# Fitting an antibody to the surface of a polyketide cyclase

This site on a polyketide cyclase from Actinomyces posed a problem of mixed chemistry. A binder had to cover nonpolar side chains on helices and strands, accommodate nearby charges, and meet glycine-rich loops that offered little besides backbone.

Target sequence: MWSTECERTADLPVEVLWETWIKVLSGEIELPQGDRYEPREPVGPGASITMTPAGQDSVEITVTRWEPPHVQADRVSYGGVELTFTHSFMPTQTQGKSVVVTRLDVDGPGADDAGPAIGPRIAEDFPQAIDSLIEAARVDM

Starting antibody Fv: VH: EVQLEESGGGLVTPGGSLRLSCAASGYTFSAILQSWVRQTPEKRLEWVAFIWFRSILISYPDTVKGRFTISRDDAKNTLYLQMSSLQSEDTAMYYCTRDSNDNRRYWGRGTTLTVSS VL: QAVVTQESALTTSPGETVTLTCRSSTGAVTEAQWANWVQEKPDHLFTGLIGATSDRYAGVPVRFSGSLIGGKAALTITGAQTEDEAIYFCALQTIKSMVFGGGTKLTVL

Backbone model:
């Protein structure tokens, strides 16, 4: 098992961040230099989504967690490993301020080798992706 | 489905260079892993290059590292193998392979490289 | 470097179950060595069968199954057919490498 995460604080309510994220997942909006999402069915638990990273080949992902308005996770597999992306939106003690987390988990046989080999490259986009989501959520308000 | 077609093989003298191409045709799904594998005259299979999705990892065995370079052109659905400093031991049938998002591992029909004086 | 070893040849008959094995010189094969199986038929026709030890690729007949048996990777053909006569290669794979065995020639008489 190998994991990494990126965290940001946003001066926005969780619900605004969640609704903006769902618009991204549904393909209604695209974030600048962000991944493009094309759902094959309405987004929700078990849904298949074609995800296209900027300038890259598409991959098929499957929604595995769906806990509105706080958590959405999706998964892709190759070899003996599974990559799980978890997007979390949590309130803080300060009204109107939220914590946004994007996490990658690499699990399965061989993850101790595969995670360090590929995980950092996958995760280097997390800070920009979160910042773009927050900015899009501000505009959407 | 996907069909893979290698090209660019031929006869080269030791120390020479050659570029192999592998064109994907048909309705293609996203490639998770693309590779070059060779079959020697002794019928041994040897992996010679990996390129993972988003080019997040490229790897080679020590036998070809520094001499071979894998690359891809997604707009053309084409995989490349640039080979330099070729040696007689590089004589083989070269195949491209593609692990695609449709749960299939495709193999091409191969192109022959002969390194001979 | 690991040496991957397979039976050089096996003979079976239509309807019989046959198991091909794949051993590593460095120790027991575990699921972390993502065992792969590929079939070679005449005129250099290669077909991927199994990945990640036991995951059958789409379109591969269900009579082919992959497993770990006694510290070896195994390909089992349950109810072999005459068209299964071929050379079968195993490969042990990680995120960074792949090492092939020498191949097993399966004869179906």
């Amino acid at each position: 098992m190998w994991s990494t995460e990126c965290e940001r604080t946003a001066d926005l309510p969780v619900e605004v961040l969640w609704e903006t994220w769902i618009k991204v997942l549904s393909g209604e909006i695209e974030l600048p230099q962000g991944d493009r999402y094309e759902p094959r069915e309405p987004v929700g638990p078990g849904a298949s989504i074609t995800m296209t990273p900027a300038g890259q080949d598409s991959v098929e992902i499957t929604v595995t967690r769906w806990e509105p308005p706080h958590v959405q996770a999706d998964r892709v597999s190759y070899g003996g490993v599974e990559l799980t992306f978890t997007h979390s939106f949590m309130p803080t003690q300060t009204q109107g301020k939220s914590v946004v987390v994007t996490r990658l988990d690499v699990d399965g046989p061989g993850a101790d080798d595969a995670g360090p080999a590929i995980g950092p490259r996958i995760a280097e986009d997390f800070p920009q992706a979160i910042d773009s989501l927050i900015e899009a959520a501000r505009v959407d308000m | 489905e996907v069909q893979l077609e290698e090209s660019g093989g031929g006869l080269v003298t030791p120390g020479g260079s050659l570029r192999l191409s592998c064109a994907a045709s048909g309705y293609t799904f996203s490639a998770i892993l693309q590779s070059w594998v060779r079959q020697t005259p002794e019928k041994r299979l040897e992996w010679v290059a990996f390129i993972w999705f988003r080019s997040i990892l490229i790897s080679y065995p020590d036998t070809v590292k520094g001499r071979f370079t894998i690359s891809r052109d997604d707009a053309k659905n084409t995989l490349y193998l640039q080979m330099s400093s070729l040696q007689s031991e590089d004589t083989a049938m070269y195949y491209c392979t593609r692990d695609s998002n449709d749960n299939r591992r495709y193999w091409g029909r191969g192109t022959t490289l002969t390194v001979s004086s | 470097q690991a040496v991957v070893t397979q039976e050089s040849a096996l003979t079976t008959s239509p309807g019989e179950t046959v198991t091909l094995t794949c051993r590593s010189s460095t120790g027991a094969v575990t699921e972390a060595q993502w065992a792969n199986w590929v079939q070679e038929k005449p005129d250099h026709l290669f077909t991927g069968l199994i990945g990640a030890t036991s995951d059958r690729y789409a379109g591969v007949p269900v009579r082919f199954s992959g497993s770990l048996i006694g510290g070896k990777a195994a390909l089992t053909i349950t109810g072999a057919q005459t068209e299964d006569e071929a050379i079968y290669f195993c490969a042990l794979q990680t995120i960074k490498s792949m090492v092939f065995g020498g191949g097993t020639k399966l004869t179906v008489l």

Every structure and binding outcome here was computed, and none was measured. Numbering ran sequentially along each chain, not by an antibody scheme. Binder residues are marked heavy or light, and all others belong to the target. Each candidate was built from and compared with the template, the best design up to that point.

## The light-chain loops

The first candidate combined light W34T and light I95M, and was predicted to bind far worse. Light Trp34 had covered the target's Gly79 and Gly80 and hydrogen-bonded to the Pro109 backbone, while light Ile95 had rested against helical Ala114 and Ile118. The candidate could not be placed reliably, and either swap could have been responsible.

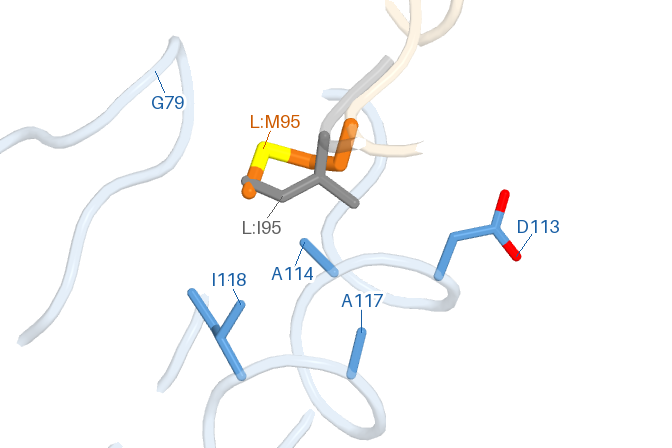
Light I95M near target Ala114 and Ile118, with the old side chain gray, the new one orange and target residues blue. The close-ups each come from a single predicted structure, whose polar contacts are dashed; only those that persist from model to model count as bonds in the text.

Heavy D99S with light W34I came out far behind in the prediction. Heavy Asp99 had made no consistent target contact, so suspicion fell on the lost tryptophan. Isoleucine offered neither a flat ring nor a side-chain hydrogen-bond donor, and no dependable complex emerged.

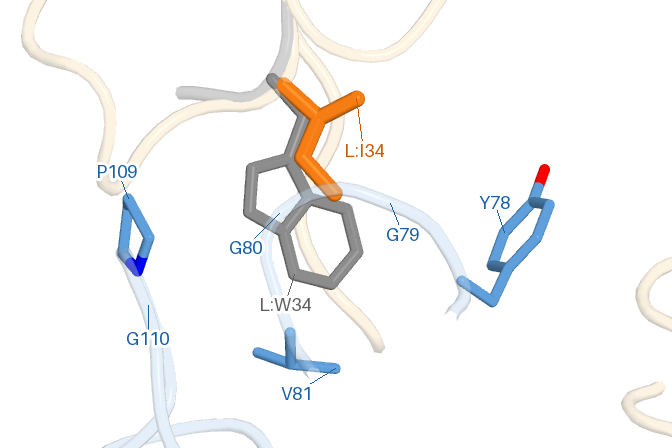
Light W34I, overlaid on the earlier design's pose, near target Gly79, Gly80 and Pro109.

Pairing heavy D99V with light W34E was expected to reduce affinity sharply. The binding geometry was again uncertain. Glutamate would have brought a negative charge to the target's glycine loop without replacing the indole NH, a natural partner for a backbone carbonyl.

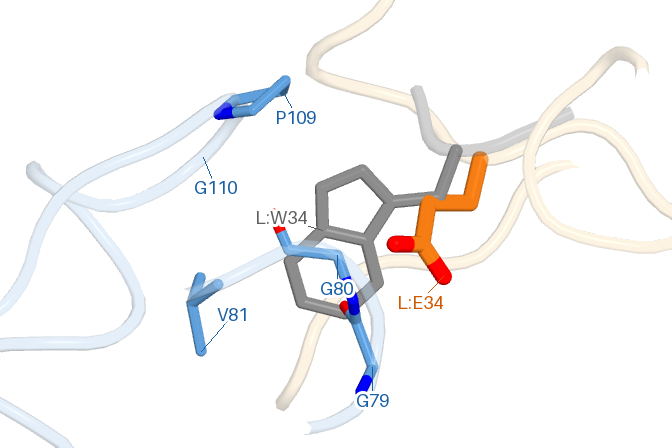
Light W34E beside target Gly79, Gly80, Val81 and Pro109.

## CDR-H1, CDR-H2 and their light-chain neighbours

With heavy F29S and heavy R54G, predicted binding was improved. Position 29 had no lasting target contact before or after. Heavy Arg54 had touched the target's Pro53 and Gln56, hydrogen-bonded through its backbone to Gln56, and formed a salt bridge with Asp125; glycine merely grazed Gln56.

In exchange, heavy Phe53 gained contact with target Pro53 and Asp57, and heavy Ile32 with Val59. Removing the long side chain may have let the loop settle closer, although neither swap was tested alone. This candidate became the template, carrying both swaps forward.

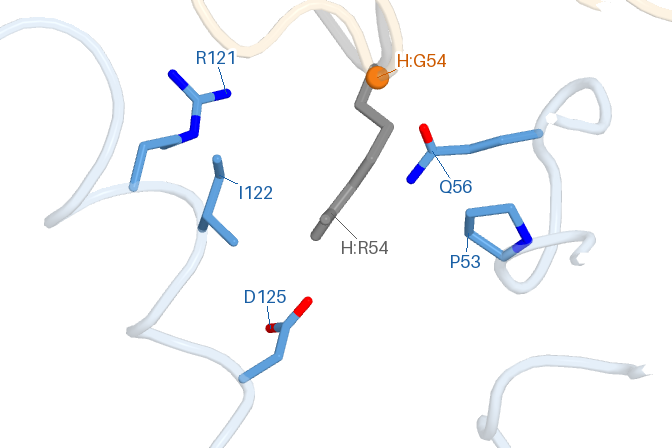
Heavy R54G with target Pro53, Gln56 and Asp125.

The candidate bearing heavy L57D and light W34M was predicted to bind much more weakly. Heavy Leu57 had leaned on the target's Ile118, a poor neighbour for a carboxylate. Light Trp34 had by now reached Val81 as well, and flexible methionine probably could not mimic its broad face. No trustworthy arrangement was found.

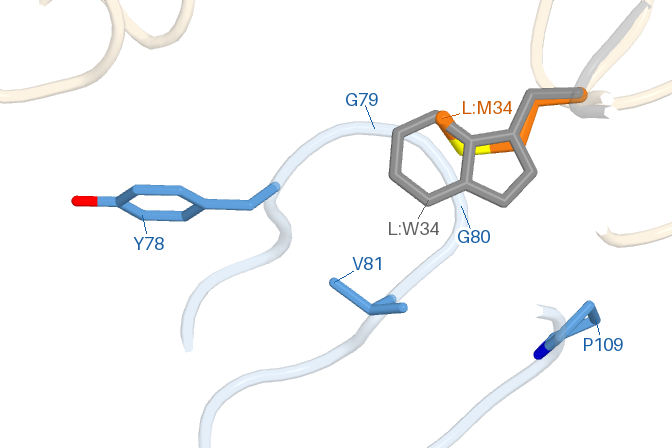
Light W34M, superimposed on the earlier design's pose, near target Gly79, Gly80, Val81 and Pro109.

Heavy S30L and light A32V together left predicted binding greatly reduced. Heavy Ser30 had touched the target's Val59 and hydrogen-bonded to the backbone of Ser58, Val59 and Glu60, whereas light Ala32 had only skimmed Pro109 and Gly110. The new complex was unresolved, but leucine lacked the hydroxyl that suited this exposed backbone.

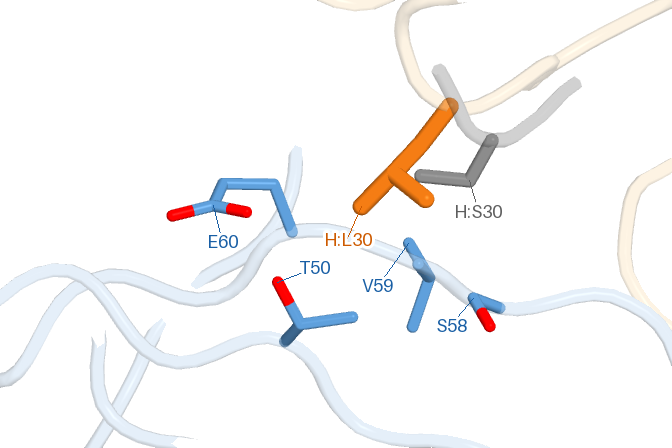
Heavy S30L beside target Ser58, Val59 and Glu60.

A candidate with heavy I56Q and light I95L fell far behind in the prediction. Heavy Ile56 had nestled among the target's Tyr78, Ile118, Arg121 and Ile122, a largely nonpolar setting for a glutamine amide. Leucine at light 95 kept the hydrophobicity but altered the branching beside Ala114 and Ile118. Without a reliable model, these explanations remained inferences.

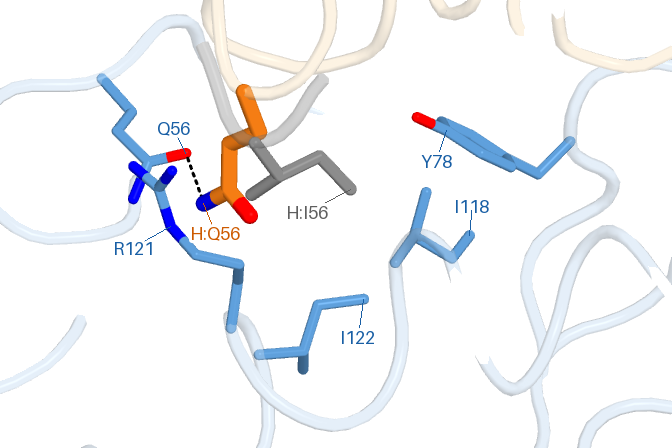
Heavy I56Q among target Tyr78, Ile118, Arg121 and Ile122.

Heavy F53I plus heavy L57Y was predicted to bind far worse. The ring of heavy Phe53 had spanned the target's Pro53, Asp57, Ser58 and Val59, a stretch that isoleucine might have covered poorly. Tyrosine added bulk where heavy Leu57 had met Ile118, and the candidate found no convincing placement.

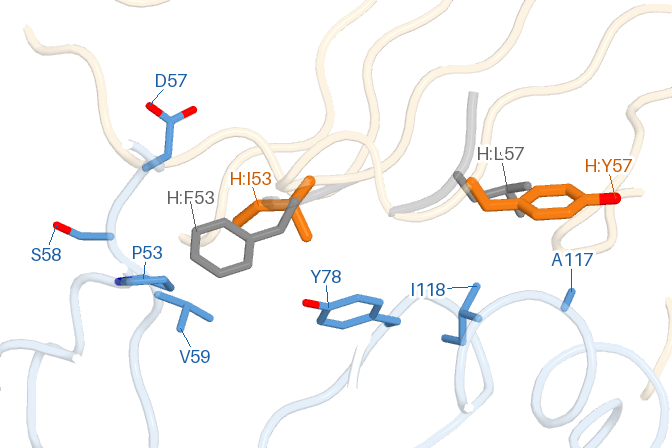
Heavy F53I and heavy L57Y with target Pro53, Asp57, Val59 and Ile118.

Predicted binding also dropped steeply for heavy S30G with heavy L57Y. Glycine gave up the serine's hydrogen bonds and only brushed target Ser58, while tyrosine touched Ala117 as well as Ile118. Heavy Ile56 gained a backbone hydrogen bond to Arg121, and heavy Arg72 a salt bridge with Asp57. However, heavy Phe53 lost Pro53 and Asp57, and heavy Ile32 lost Val59, suggesting a looser fit along that edge.

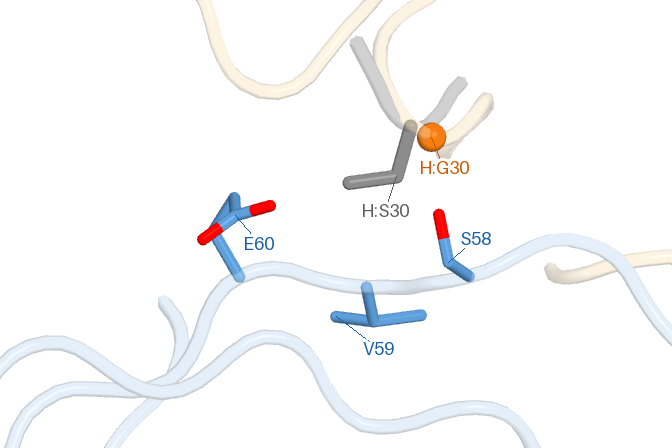
Heavy S30G next to target Ser58, Val59 and Glu60.

Combining heavy F53L with light I95Q was expected to reduce affinity greatly. Leucine removed the ring lying along the target's Asp57 to Val59, and glutamine put a polar group where light Ile95 had met Ala114 and Ile118. Either could explain why no well-defined complex formed in the model.

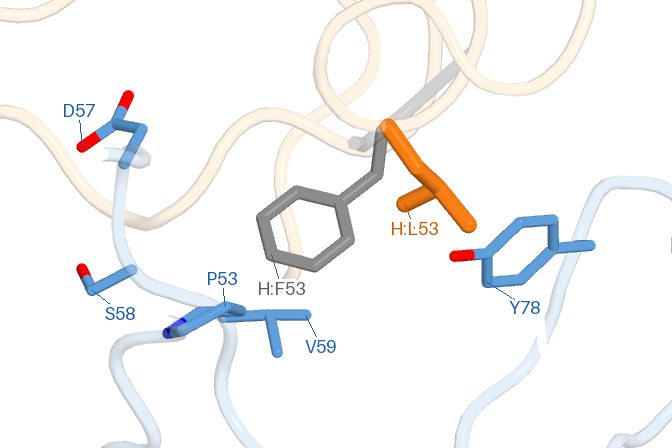
Heavy F53L, overlaid on the earlier design's pose, near target Pro53, Asp57, Ser58 and Val59.

Heavy S30G with light W34P came out far behind in the prediction. These swaps removed the hydroxyl that bonded to the backbone around target Ser58 and the indole that bonded to Pro109. Proline may also have distorted CDR-L1, though the pose was too uncertain to tell.

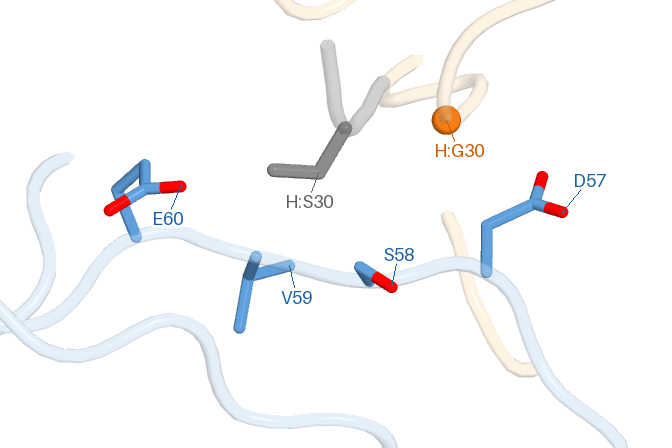
Heavy S30G alongside target Asp57, Ser58, Val59 and Glu60.

## CDR-H2, CDR-H3 and the target's strands

The candidate carrying heavy F53H and heavy N101F was predicted to bind more tightly. Heavy His53 no longer touched target Pro53 or lay against Ser58, but kept Asp57 and Val59 and hydrogen-bonded to the backbone of Asp57 and Ser58. Its own backbone bonded to Tyr78. Heavy Phe101 traded the asparagine's hydrogen bond to the Glu60 backbone for wider contact across Val59, Glu60 and Val76.

Elsewhere, heavy Ser30 reached Asp57, heavy Trp52 reached Gly79 and light Ile95 reached Tyr78, while heavy Ile32 left Val59 and heavy Asp74 lost its Gln56 contact and Asp57 hydrogen bond. A polar ring beside backbone and a nonpolar ring over valines made chemical sense, but the credit could not be divided. Both swaps passed into the new template.

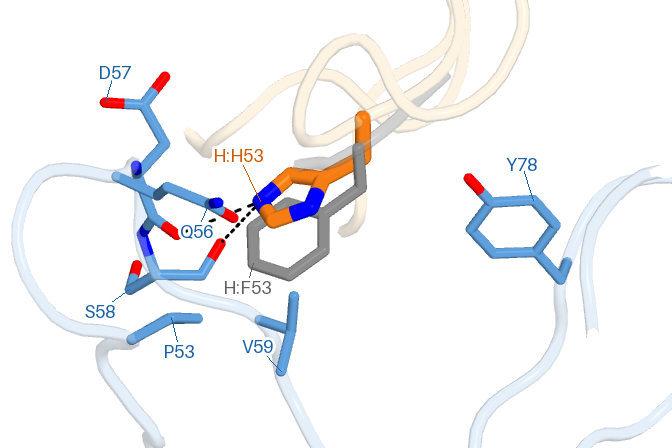
Heavy F53H with target Asp57, Ser58, Val59 and Tyr78.

For heavy F101H with light A52N, predicted binding was essentially unchanged. Heavy His101 lost target Val76, kept Val59 and Glu60, and hydrogen-bonded to the Glu60 backbone. Light Asn52 bonded to the backbone of Gly79 and Gly80, where alanine had scarcely reached Gly80. Heavy His53 gained contacts with Pro53 and Tyr78, but heavy Ser30 slipped from Asp57 and light Ile95 from Tyr78. Gains and losses apparently balanced, and the template was kept.

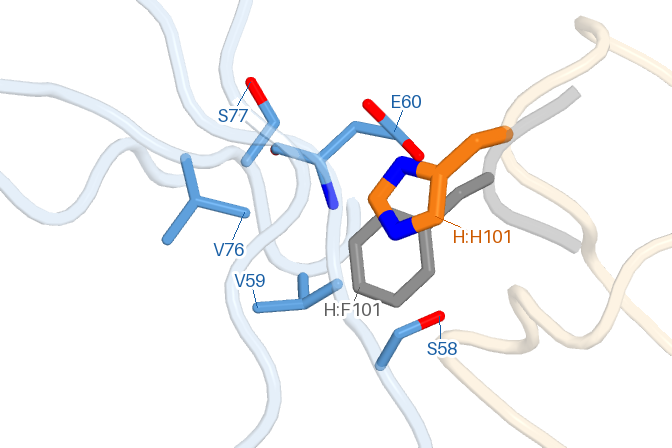
Heavy F101H near target Val59, Glu60 and Val76.

Heavy F101Y together with light I95Y was predicted to bind far more weakly. The heavy swap added a hydroxyl to the ring covering target Val59, Glu60 and Val76. The light swap put a large ring where compact isoleucine had fitted against Tyr78, Ala114 and Ile118. Crowding was plausible, but no reliable structure showed it.

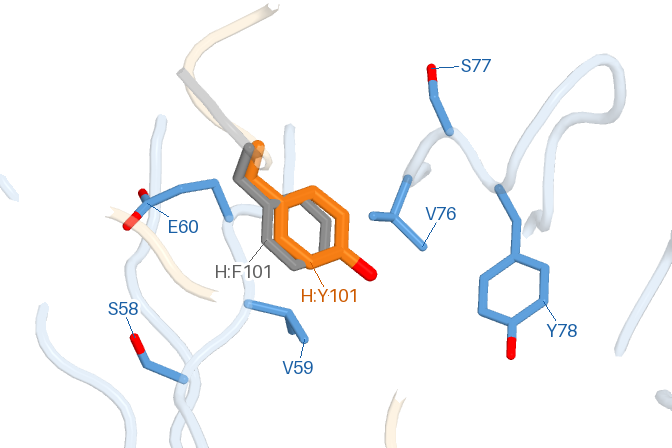
Heavy F101Y beside target Val59, Glu60 and Val76.

With heavy H53F and heavy L57F, predicted binding was sharply reduced. Heavy Phe53 touched the target's Pro53, Asp57, Val59 and Tyr78 but lacked the histidine's side-chain hydrogen bonds, and heavy Phe57 spread from Ile118 onto Ala117. Heavy Ser30 lost a hydrogen bond to Ser58, heavy Phe101 left Glu60, and light Trp34 left Val81. Since earlier templates had tolerated heavy Phe53, the larger ring at 57 may have unseated the antibody.

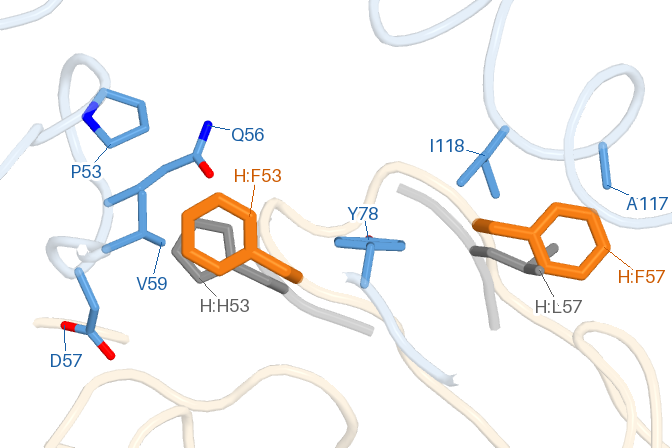
Heavy H53F and heavy L57F with target Asp57, Val59, Tyr78, Ala117 and Ile118.

Heavy S55A and heavy L57P put their candidate far behind in the prediction. Position 55 only brushed the target's Arg121 with either side chain. Heavy Pro57 touched Arg121 instead of Ile118, so the lost hydrophobic contact, perhaps with an altered loop shape, was the likelier cause.

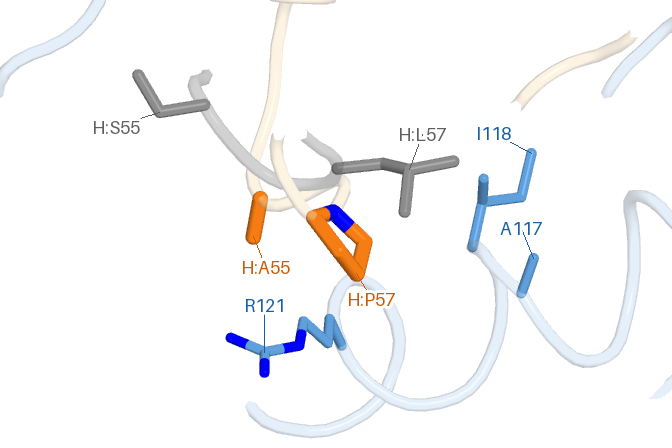
Heavy L57P and heavy S55A near target Ala117, Ile118 and Arg121.

Heavy L57H with heavy F101P was predicted to bind much worse. Histidine replaced the aliphatic partner of target Ile118, and proline removed the ring over Val59, Glu60 and Val76 while probably constraining CDR-H3. The model gave no dependable position for this antibody.

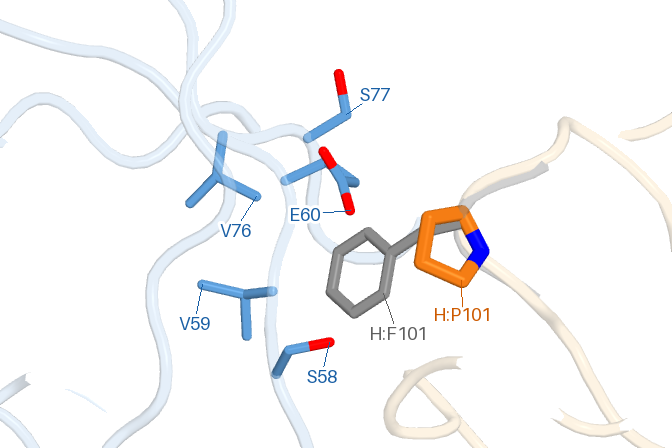
Heavy F101P, superimposed on the earlier design's pose, near target Val59, Glu60 and Val76.

## The whole interface

The best design carried heavy F29S, F53H, R54G and N101F with an unaltered light chain. It was predicted to bind far better than the starting antibody, and its interface was modelled with confidence.

Final sequence: VH: EVQLEESGGGLVTPGGSLRLSCAASGYTSSAILQSWVRQTPEKRLEWVAFIWHGSILISYPDTVKGRFTISRDDAKNTLYLQMSSLQSEDTAMYYCTRDSFDNRRYWGRGTTLTVSS VL: QAVVTQESALTTSPGETVTLTCRSSTGAVTEAQWANWVQEKPDHLFTGLIGATSDRYAGVPVRFSGSLIGGKAALTITGAQTEDEAIYFCALQTIKSMVFGGGTKLTVL

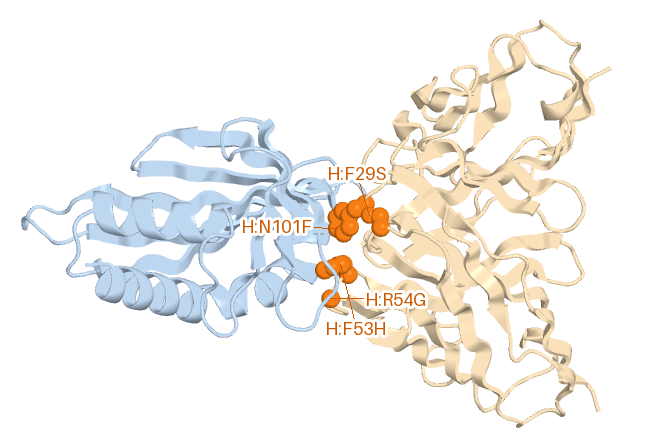
The final complex, with the target pale blue, the binder pale orange and side chains differing from the start as orange spheres.

Because swaps always came in pairs, the preferences at individual positions remained inferences. Against the target's helical Ala114, Ile118 and Ile122, the predictions favored branched aliphatic side chains: heavy Ile56, heavy Leu57 and light Ile95. Heavy Ile32 and Trp52 helped enclose Tyr78, and the loop at Gly79 and Gly80 suited the flat face and hydrogen-bond donor of light Trp34.

Along target Asp57 to Glu60, the predictions favored side chains able to bond to backbone, namely heavy Ser30 and His53, with glycine at heavy 54 rather than a salt-bridging arginine. Heavy 101 suited a ring over Val59, either phenylalanine or, alongside light Asn52, histidine. The changes to avoid, on these predictions, were replacing light Trp34, removing the heavy Ser30 hydroxyl, making heavy 53 aliphatic, and putting polar, aromatic or merely reshaped side chains against the Ile118 patch.